# Reading an interface one mutation at a time: a minibinder against an ASCH domain-containing protein

The target is an ASCH domain-containing protein from Methanoregula sp.; the sequence used here may be a single domain of it.

Target sequence: MAPGGGVMLLFKPYHVWPIWMKEKTETRRLWKRQRAILGSRHQAQTKMYSNEYFAKLDIIEIYQQPLGAMTEQDAKAEGGYTLAQYRHVLEEINGTPWDDKQVVFVVRFEKVPFDHYGTVQQPWLTKEGLQLQNLYLNHLDAVRGACSA

The starting design is a minibinder of 71 residues.

Starting design: EIPDLADTPAGRALNRANYQQINQDIVDDYNATGDPARVRRRLSRKADRLRRQGRITARTHRLTMNFLDDL

Structures and outcomes alike are computed, not measured: each design is judged from a predicted complex and how favorable its interface looks. Whether any of them really binds is unknown.

In the model, the binder lays helix 1 and helix 3 against the target, while helix 2 makes no steady contact. Much of the middle is greasy. The binder's F67 sits among the target's W17, M21, W124 and L125, and V27, Y30 and L71 gather around L125, with V27 also touching L130. Y19 hydrogen-bonds to W17 and packs on L137. Charged pairs surround this core: the binder's R16 with the target's D141, R59 and R62 with E23, D70 with K111, and D7 with R144. One pairing looks awkward, because the binder's R12 lies close to R144, and both are positive.

Each design below changes the incumbent, meaning the best design so far. At first, that is the starting design.

## 1. L71F

Problem: L71 lies in the loop after helix 3, at the very end of the chain. How does L71F look for binding?

Solution: Poor; predicted binding deteriorates, and the incumbent stays. L71 packs on the target's L125. F71 keeps that contact and adds W124, but its neighbor D70 loses both its packing on W124 and its backbone hydrogen bond to Q122. A likely reading is that the bulkier ring gains its own contact at D70's expense.

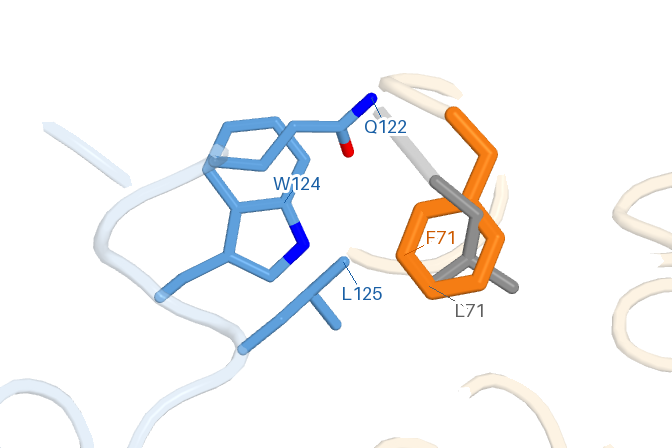
Close-up of L71F, with the old side chain in gray, the new one in orange and the target's Q122, W124 and L125 in blue. Dashes in these pictures mark polar contacts in a single prediction; the description keeps to bonds found in a majority of the models.

## 2. Q24L

Problem: Q24 is in helix 1, at the edge of the interface. If we swap in the Q24L variant, does the binder hold onto the target any differently?

Solution: Yes, it is predicted to lose some hold, so the incumbent stays. Q24 only grazes the target's L130. L24 packs on both L130 and K127, and the binder's D28 gains a salt bridge with K127. On paper that is a richer interface, so the contacts do not explain the decline.

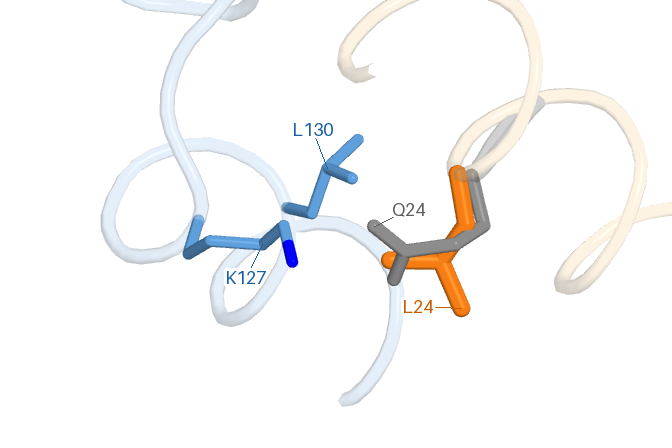
Close-up of Q24L beside the target's K127 and L130.

## 3. F67L

Problem: F67 is the greasy centerpiece of helix 3. Describe the change in predicted affinity resulting from F67L.

Solution: Predicted affinity falls, and the incumbent is kept. F67 packs on the target's W17, M21, W124 and L125. L67 still reaches the first three but loses L125. Leucine is smaller and has no aromatic ring, so it probably fills this pocket of large side chains less well.

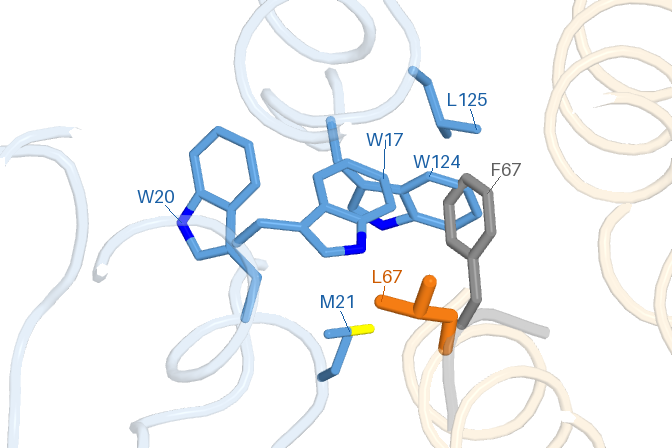
Close-up of F67L among the target's W17, W20, M21, W124 and L125.

## 4. Y30E

Problem: Y30 sits in helix 1, facing the target. Would you please tell me where the Y30E variant stands relative to the incumbent in terms of binding the target?

Solution: Far behind the incumbent in predicted binding, so nothing changes hands. Y30 packs on the target's L125. With E30, the model no longer settles on a trustworthy placement, so no new contacts can be read. The plausible cause is that glutamate puts a negative charge where an aromatic ring had covered a greasy leucine.

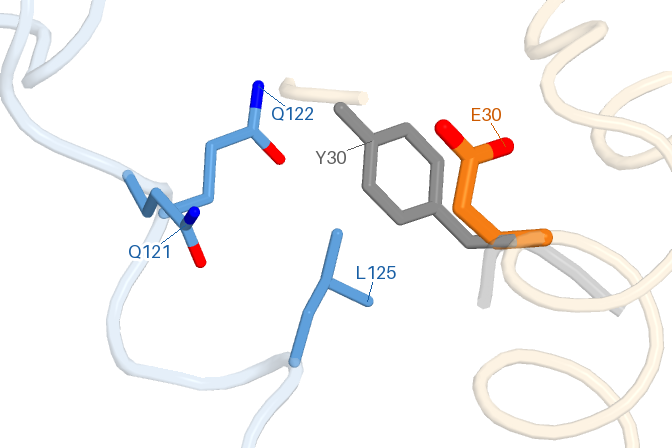
Close-up of Y30E near the target's Q121, Q122 and L125.

## 5. L71Q

Problem: We return to the end of the chain, this time with a polar side chain. How does L71Q look for binding?

Solution: Very poor; predicted binding deteriorates sharply, and the incumbent stands. L71's contact is its packing on the target's L125, and the model offers no reliable pose for Q71 to replace it. Glutamine is close to leucine in size but polar, which suggests that greasiness matters here.

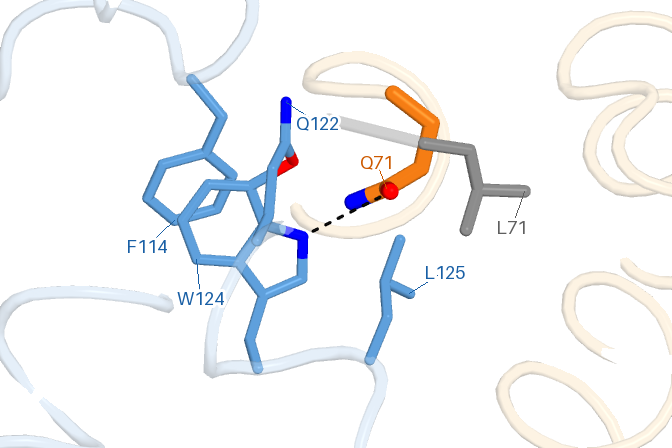
Close-up of L71Q near the target's F114, Q122, W124 and L125.

## 6. D70E

Problem: D70 is near the end of helix 3. Glutamate carries the same charge on a longer side chain. If we swap in the D70E variant, does the binder hold onto the target any differently?

Solution: Yes, it is predicted to hold less well, and the incumbent remains. D70 forms a salt bridge with the target's K111, packs on W124 and makes a backbone hydrogen bond to Q122. E70 keeps all of these and adds a salt bridge with K22 and packing on K111, while the binder's Y19 now packs on Q133. Nothing visible is lost, so the contacts leave the decline unexplained.

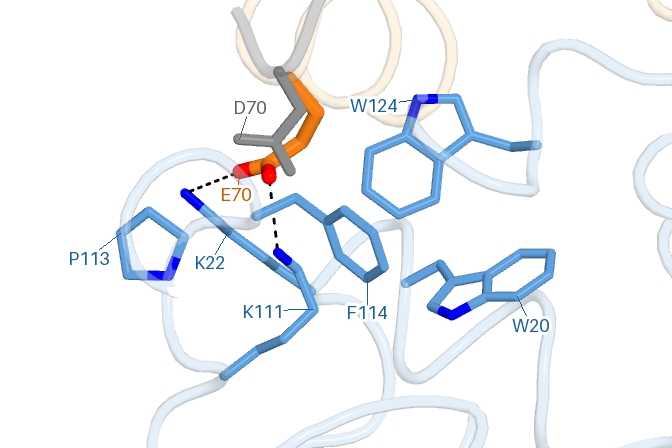
Close-up of D70E near the target's W20, K22, K111, P113, F114 and W124.

## 7. R59Y + N66D + L71M

Problem: Three mutations arrive together, two in helix 3 and one in the final loop. Describe the change in predicted affinity resulting from R59Y + N66D + L71M.

Solution: Predicted affinity falls steeply, and the incumbent is unchanged. In the incumbent, R59 forms a salt bridge with the target's E23 and a hydrogen bond to Y136, N66's side chain hydrogen-bonds to the backbone of M21, and L71 packs on L125. The variant has no dependable pose, so none of the replacements can be seen at work. Tyrosine cannot supply arginine's positive charge opposite E23, which may contribute, but the trial cannot say which mutation does the damage.

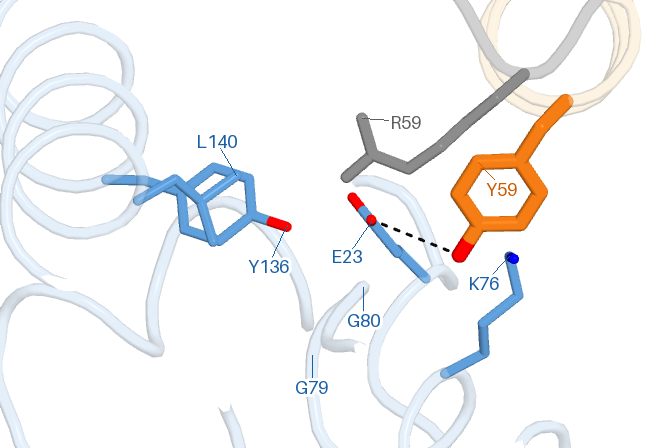
Close-up of R59Y near the target's E23, K76, G79, G80, Y136 and L140.

## 8. L71R

Problem: The last residue changes again, now to a long, positively charged one. Would you please tell me where the L71R variant stands relative to the incumbent in terms of binding the target?

Solution: A long way behind the incumbent in predicted binding, so the incumbent carries on. L71's packing on the target's L125 has no readable successor, because the model cannot place R71 with confidence. Arginine's charge is probably a poor match for a leucine surface, in line with the result for L71Q.

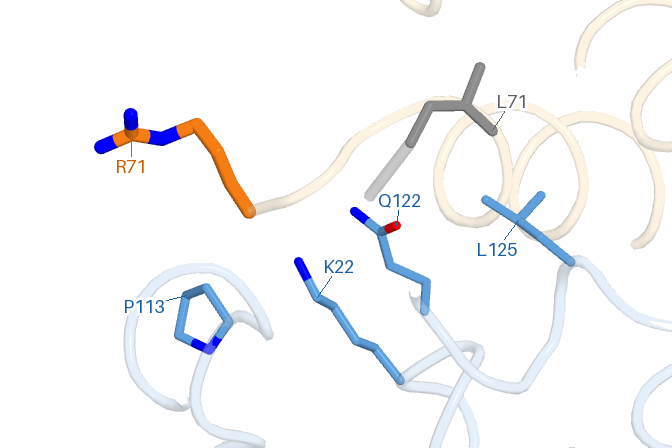
Close-up of L71R, the variant laid onto the earlier design's pose, with the target's K22, P113, Q122 and L125.

## 9. V27F

Problem: V27 is in helix 1, between Y19 and Y30 along the chain. How does V27F look for binding?

Solution: Poor; predicted binding deteriorates, and the incumbent is retained. V27 packs on the target's L125 and L130. F27 keeps both and adds T126. The side chain is still greasy and touches more, so perhaps its extra bulk is the trouble, though the contacts alone do not show it.

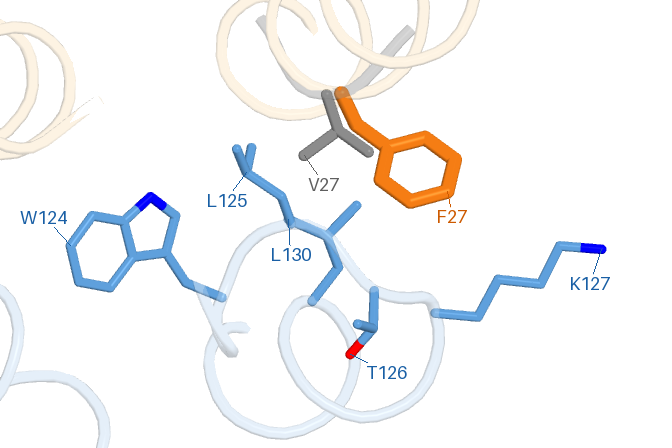
Close-up of V27F near the target's W124, L125, T126, K127 and L130.

## 10. Y19Q

Problem: Y19 is in helix 1, facing the target. If we swap in the Y19Q variant, does the binder hold onto the target any differently?

Solution: Yes, it is predicted to lose hold badly, and the incumbent stays put. Y19 does two jobs: it hydrogen-bonds to the target's W17 and packs on L137. No believable pose emerges for Q19. Glutamine can still hydrogen-bond, but it lacks the large aromatic ring, so the loss of packing is a reasonable suspect.

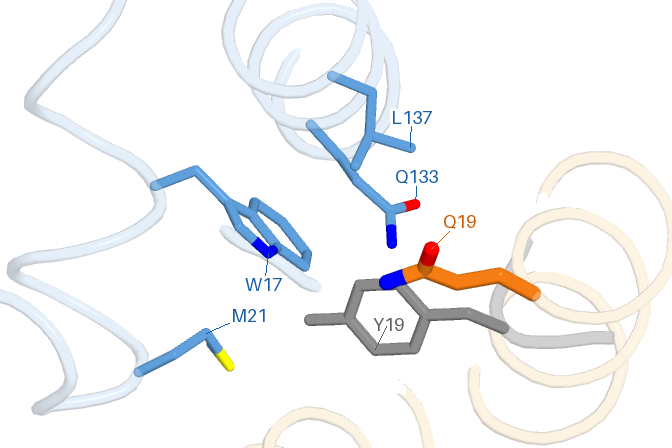
Close-up of Y19Q near the target's W17, M21, Q133 and L137.

## 11. L63Y

Problem: L63 sits in helix 3, between R59 and F67 along the chain. Describe the change in predicted affinity resulting from L63Y.

Solution: Predicted affinity falls, so the incumbent holds its place. L63 packs on the target's E23. Y63 packs on M21, E23 and Y136 and hydrogen-bonds to the last two. Elsewhere, Y19 gains packing on W17 and Q133, and R59 trades its hydrogen bond to Y136 for one to the backbone of G80. Meanwhile, Q20 stops packing on L137 and N23 on Q133. One inference is that the bulky tyrosine buys local contacts by unsettling helix 1.

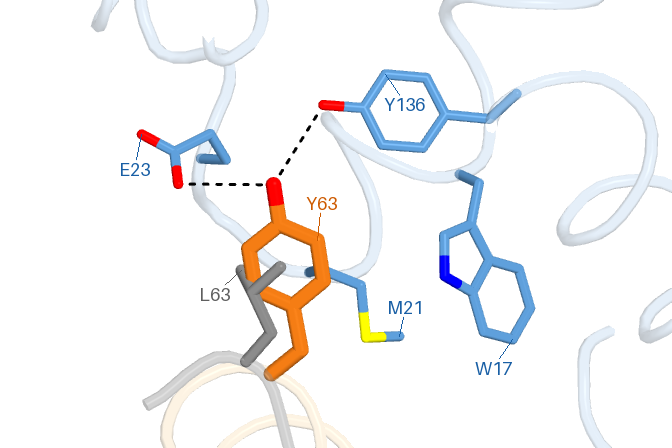
Close-up of L63Y near the target's W17, M21, E23 and Y136.

## 12. R16N

Problem: R16 is in helix 1, where it joins several polar contacts. Would you please tell me where the R16N variant stands relative to the incumbent in terms of binding the target?

Solution: About level with the incumbent in predicted binding, so the incumbent is not replaced. R16 forms a salt bridge with the target's D141, hydrogen-bonds to N138 and to the backbone of L137, and packs on L137. N16 keeps only the packing. D70's backbone hydrogen bond to Q122 also goes, while N23 gains one to Q133. Why so much can be lost at so little predicted cost is not clear from the contacts.

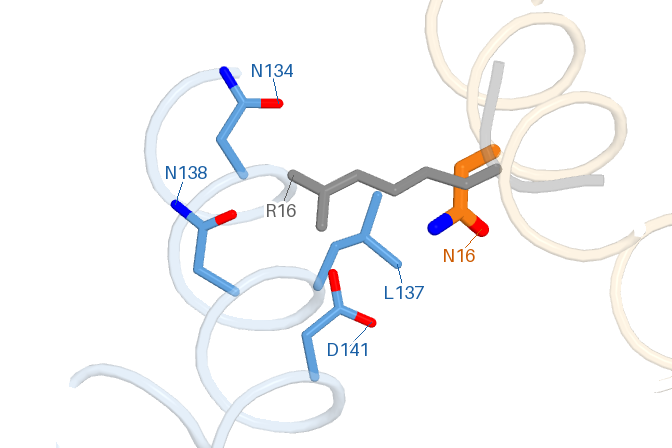
Close-up of R16N near the target's N134, L137, N138 and D141.

## 13. V27F + R59F + N66V

Problem: V27F returns, joined by two mutations in helix 3. How does V27F + R59F + N66V look for binding?

Solution: Very poor; predicted binding deteriorates severely, and the incumbent survives. V27 packs on the target's L125 and L130, R59 pairs with E23 and hydrogen-bonds to Y136, and N66 hydrogen-bonds to the backbone of M21. The model commits to no pose for the variant. V27F alone is already predicted to be worse, though by less. The two greasy replacements cannot restore the polar contacts of R59 and N66, a likely but unseparated part of the drop.

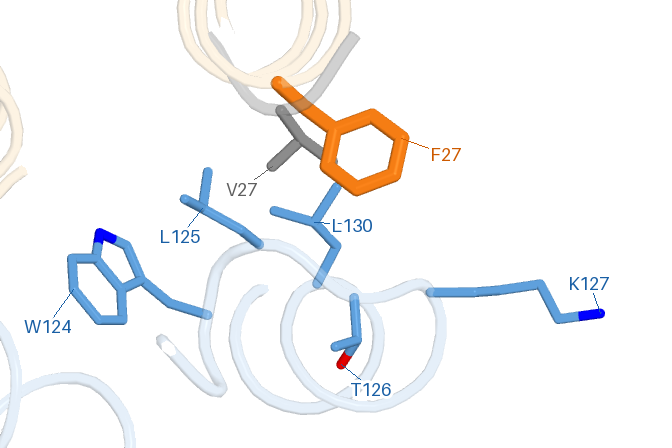
Close-up of V27F near the target's W124, L125, T126, K127 and L130.

## 14. L63M

Problem: Position 63 changes again, this time to a slim, flexible, greasy side chain. If we swap in the L63M variant, does the binder hold onto the target any differently?

Solution: Yes, it is predicted to hold on better, and L63M becomes the new incumbent. L63 packs on the target's E23; M63 adds M21. Nearby, R59 now packs on E23, N66 on M21 and Y19 on Q133, although F67 gives up W17. Methionine probably extends the greasy contact without tyrosine's bulk.

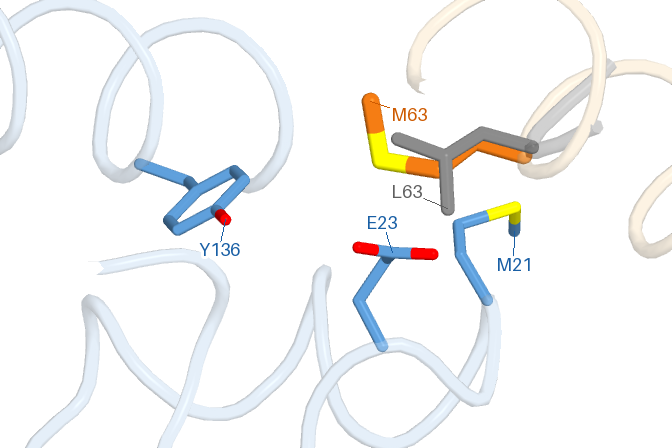
Close-up of L63M near the target's M21, E23 and Y136.

## 15. R16K

Problem: On top of L63M, R16 becomes another positively charged residue. Describe the change in predicted affinity resulting from R16K.

Solution: Predicted affinity rises, and the design with R16K takes over as the incumbent. K16 keeps what R16 has here: packing on the target's L137, a hydrogen bond to N138 and a salt bridge with D141. Elsewhere, F67 regains W17, while R59 stops packing on E23 and D70 loses its backbone hydrogen bond to Q122. With gains and losses this mixed, the contacts do not account for the improvement.

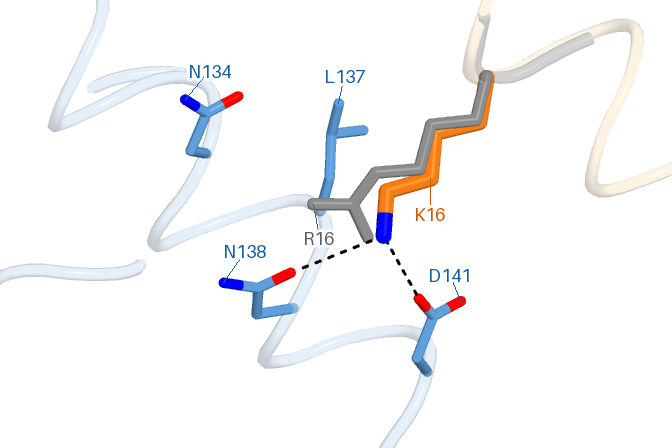
Close-up of R16K near the target's N134, L137, N138 and D141.

## 16. R12L + P36A + D70Q

Problem: Three mutations join L63M and R16K, one in each helix. Would you please tell me where the R12L + P36A + D70Q variant stands relative to the incumbent in terms of binding the target?

Solution: Ahead of the incumbent in predicted binding, so it becomes the new one. R12 packs on the target's R144 despite their like charges; L12 keeps the packing without the clash. P36 has no steady target contact, and neither does A36. D70 has a salt bridge with K111, a hydrogen bond to the backbone of F114 and packing on W124. Q70 keeps the packing, hydrogen-bonds to K111 and to the backbone of W20, and drops the salt bridge. R59 now packs on E23 and G80 but loses its salt bridge with E23 and lies near R144. Removing the repulsion at position 12 plausibly helps, but the three mutations are not separated.

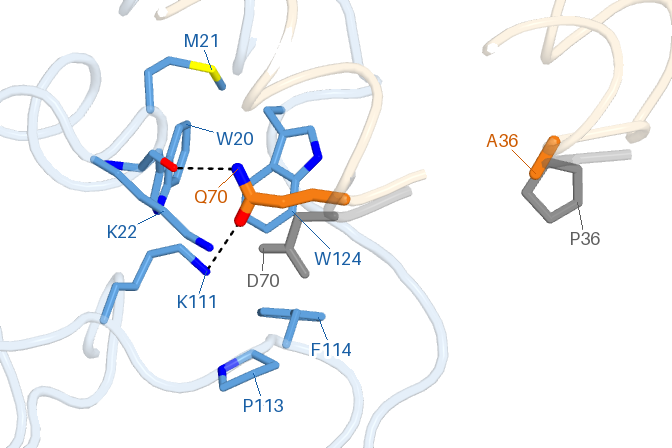
Close-up of D70Q and P36A, with the target's W20, M21, K22, K111, P113, F114 and W124.

## The best design and what this target wants

The last incumbent is the best design overall, and it is predicted to bind far better than the start. It carries R12L, R16K, P36A, L63M and D70Q.

Final design: EIPDLADTPAGLALNKANYQQINQDIVDDYNATGDAARVRRRLSRKADRLRRQGRITARTHRMTMNFLDQL

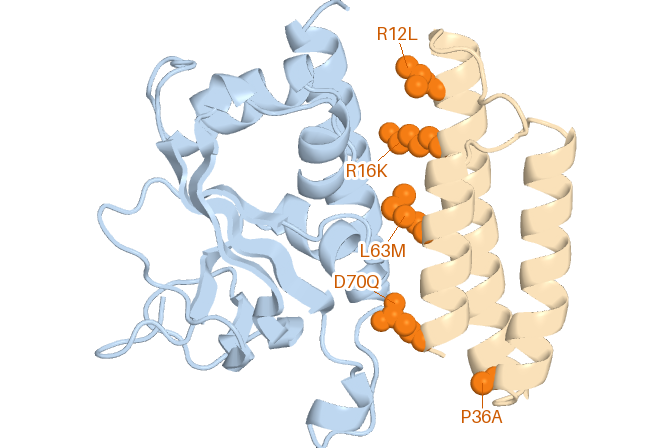
The whole final complex, with the target in pale blue, the binder in pale orange and the side chains that differ from the start as orange spheres.

The predictions favor a greasy core left largely as it began. Around the target's L125, they favor leucine at position 71, where phenylalanine is worse and glutamine or arginine far worse, and valine at 27 over phenylalanine. Aromatic rings suit positions 19, 30 and 67: Y19 meets W17 and L137, Y30 covers L125, and F67 fills the space between the two tryptophans, W17 and W124. At 63, slim methionine beats both leucine and tyrosine.

The rim calls for polar or charged side chains, with less certainty. Lysine is favored at 16, yet asparagine matched arginine there, so the salt bridge with D141 is not clearly essential. R59 and N66 look worth keeping, but they changed only in combinations. At 70, glutamate is worse than aspartate, while glutamine appears only in a favorable group; the same caution applies to leucine at 12.

What to avoid is charged or polar side chains against L125, and extra bulk where the fit is already close. Nor should added contacts be taken as proof of a gain: Q24L, D70E, V27F and L63Y all gain contacts at the mutated position and are still predicted to bind less well.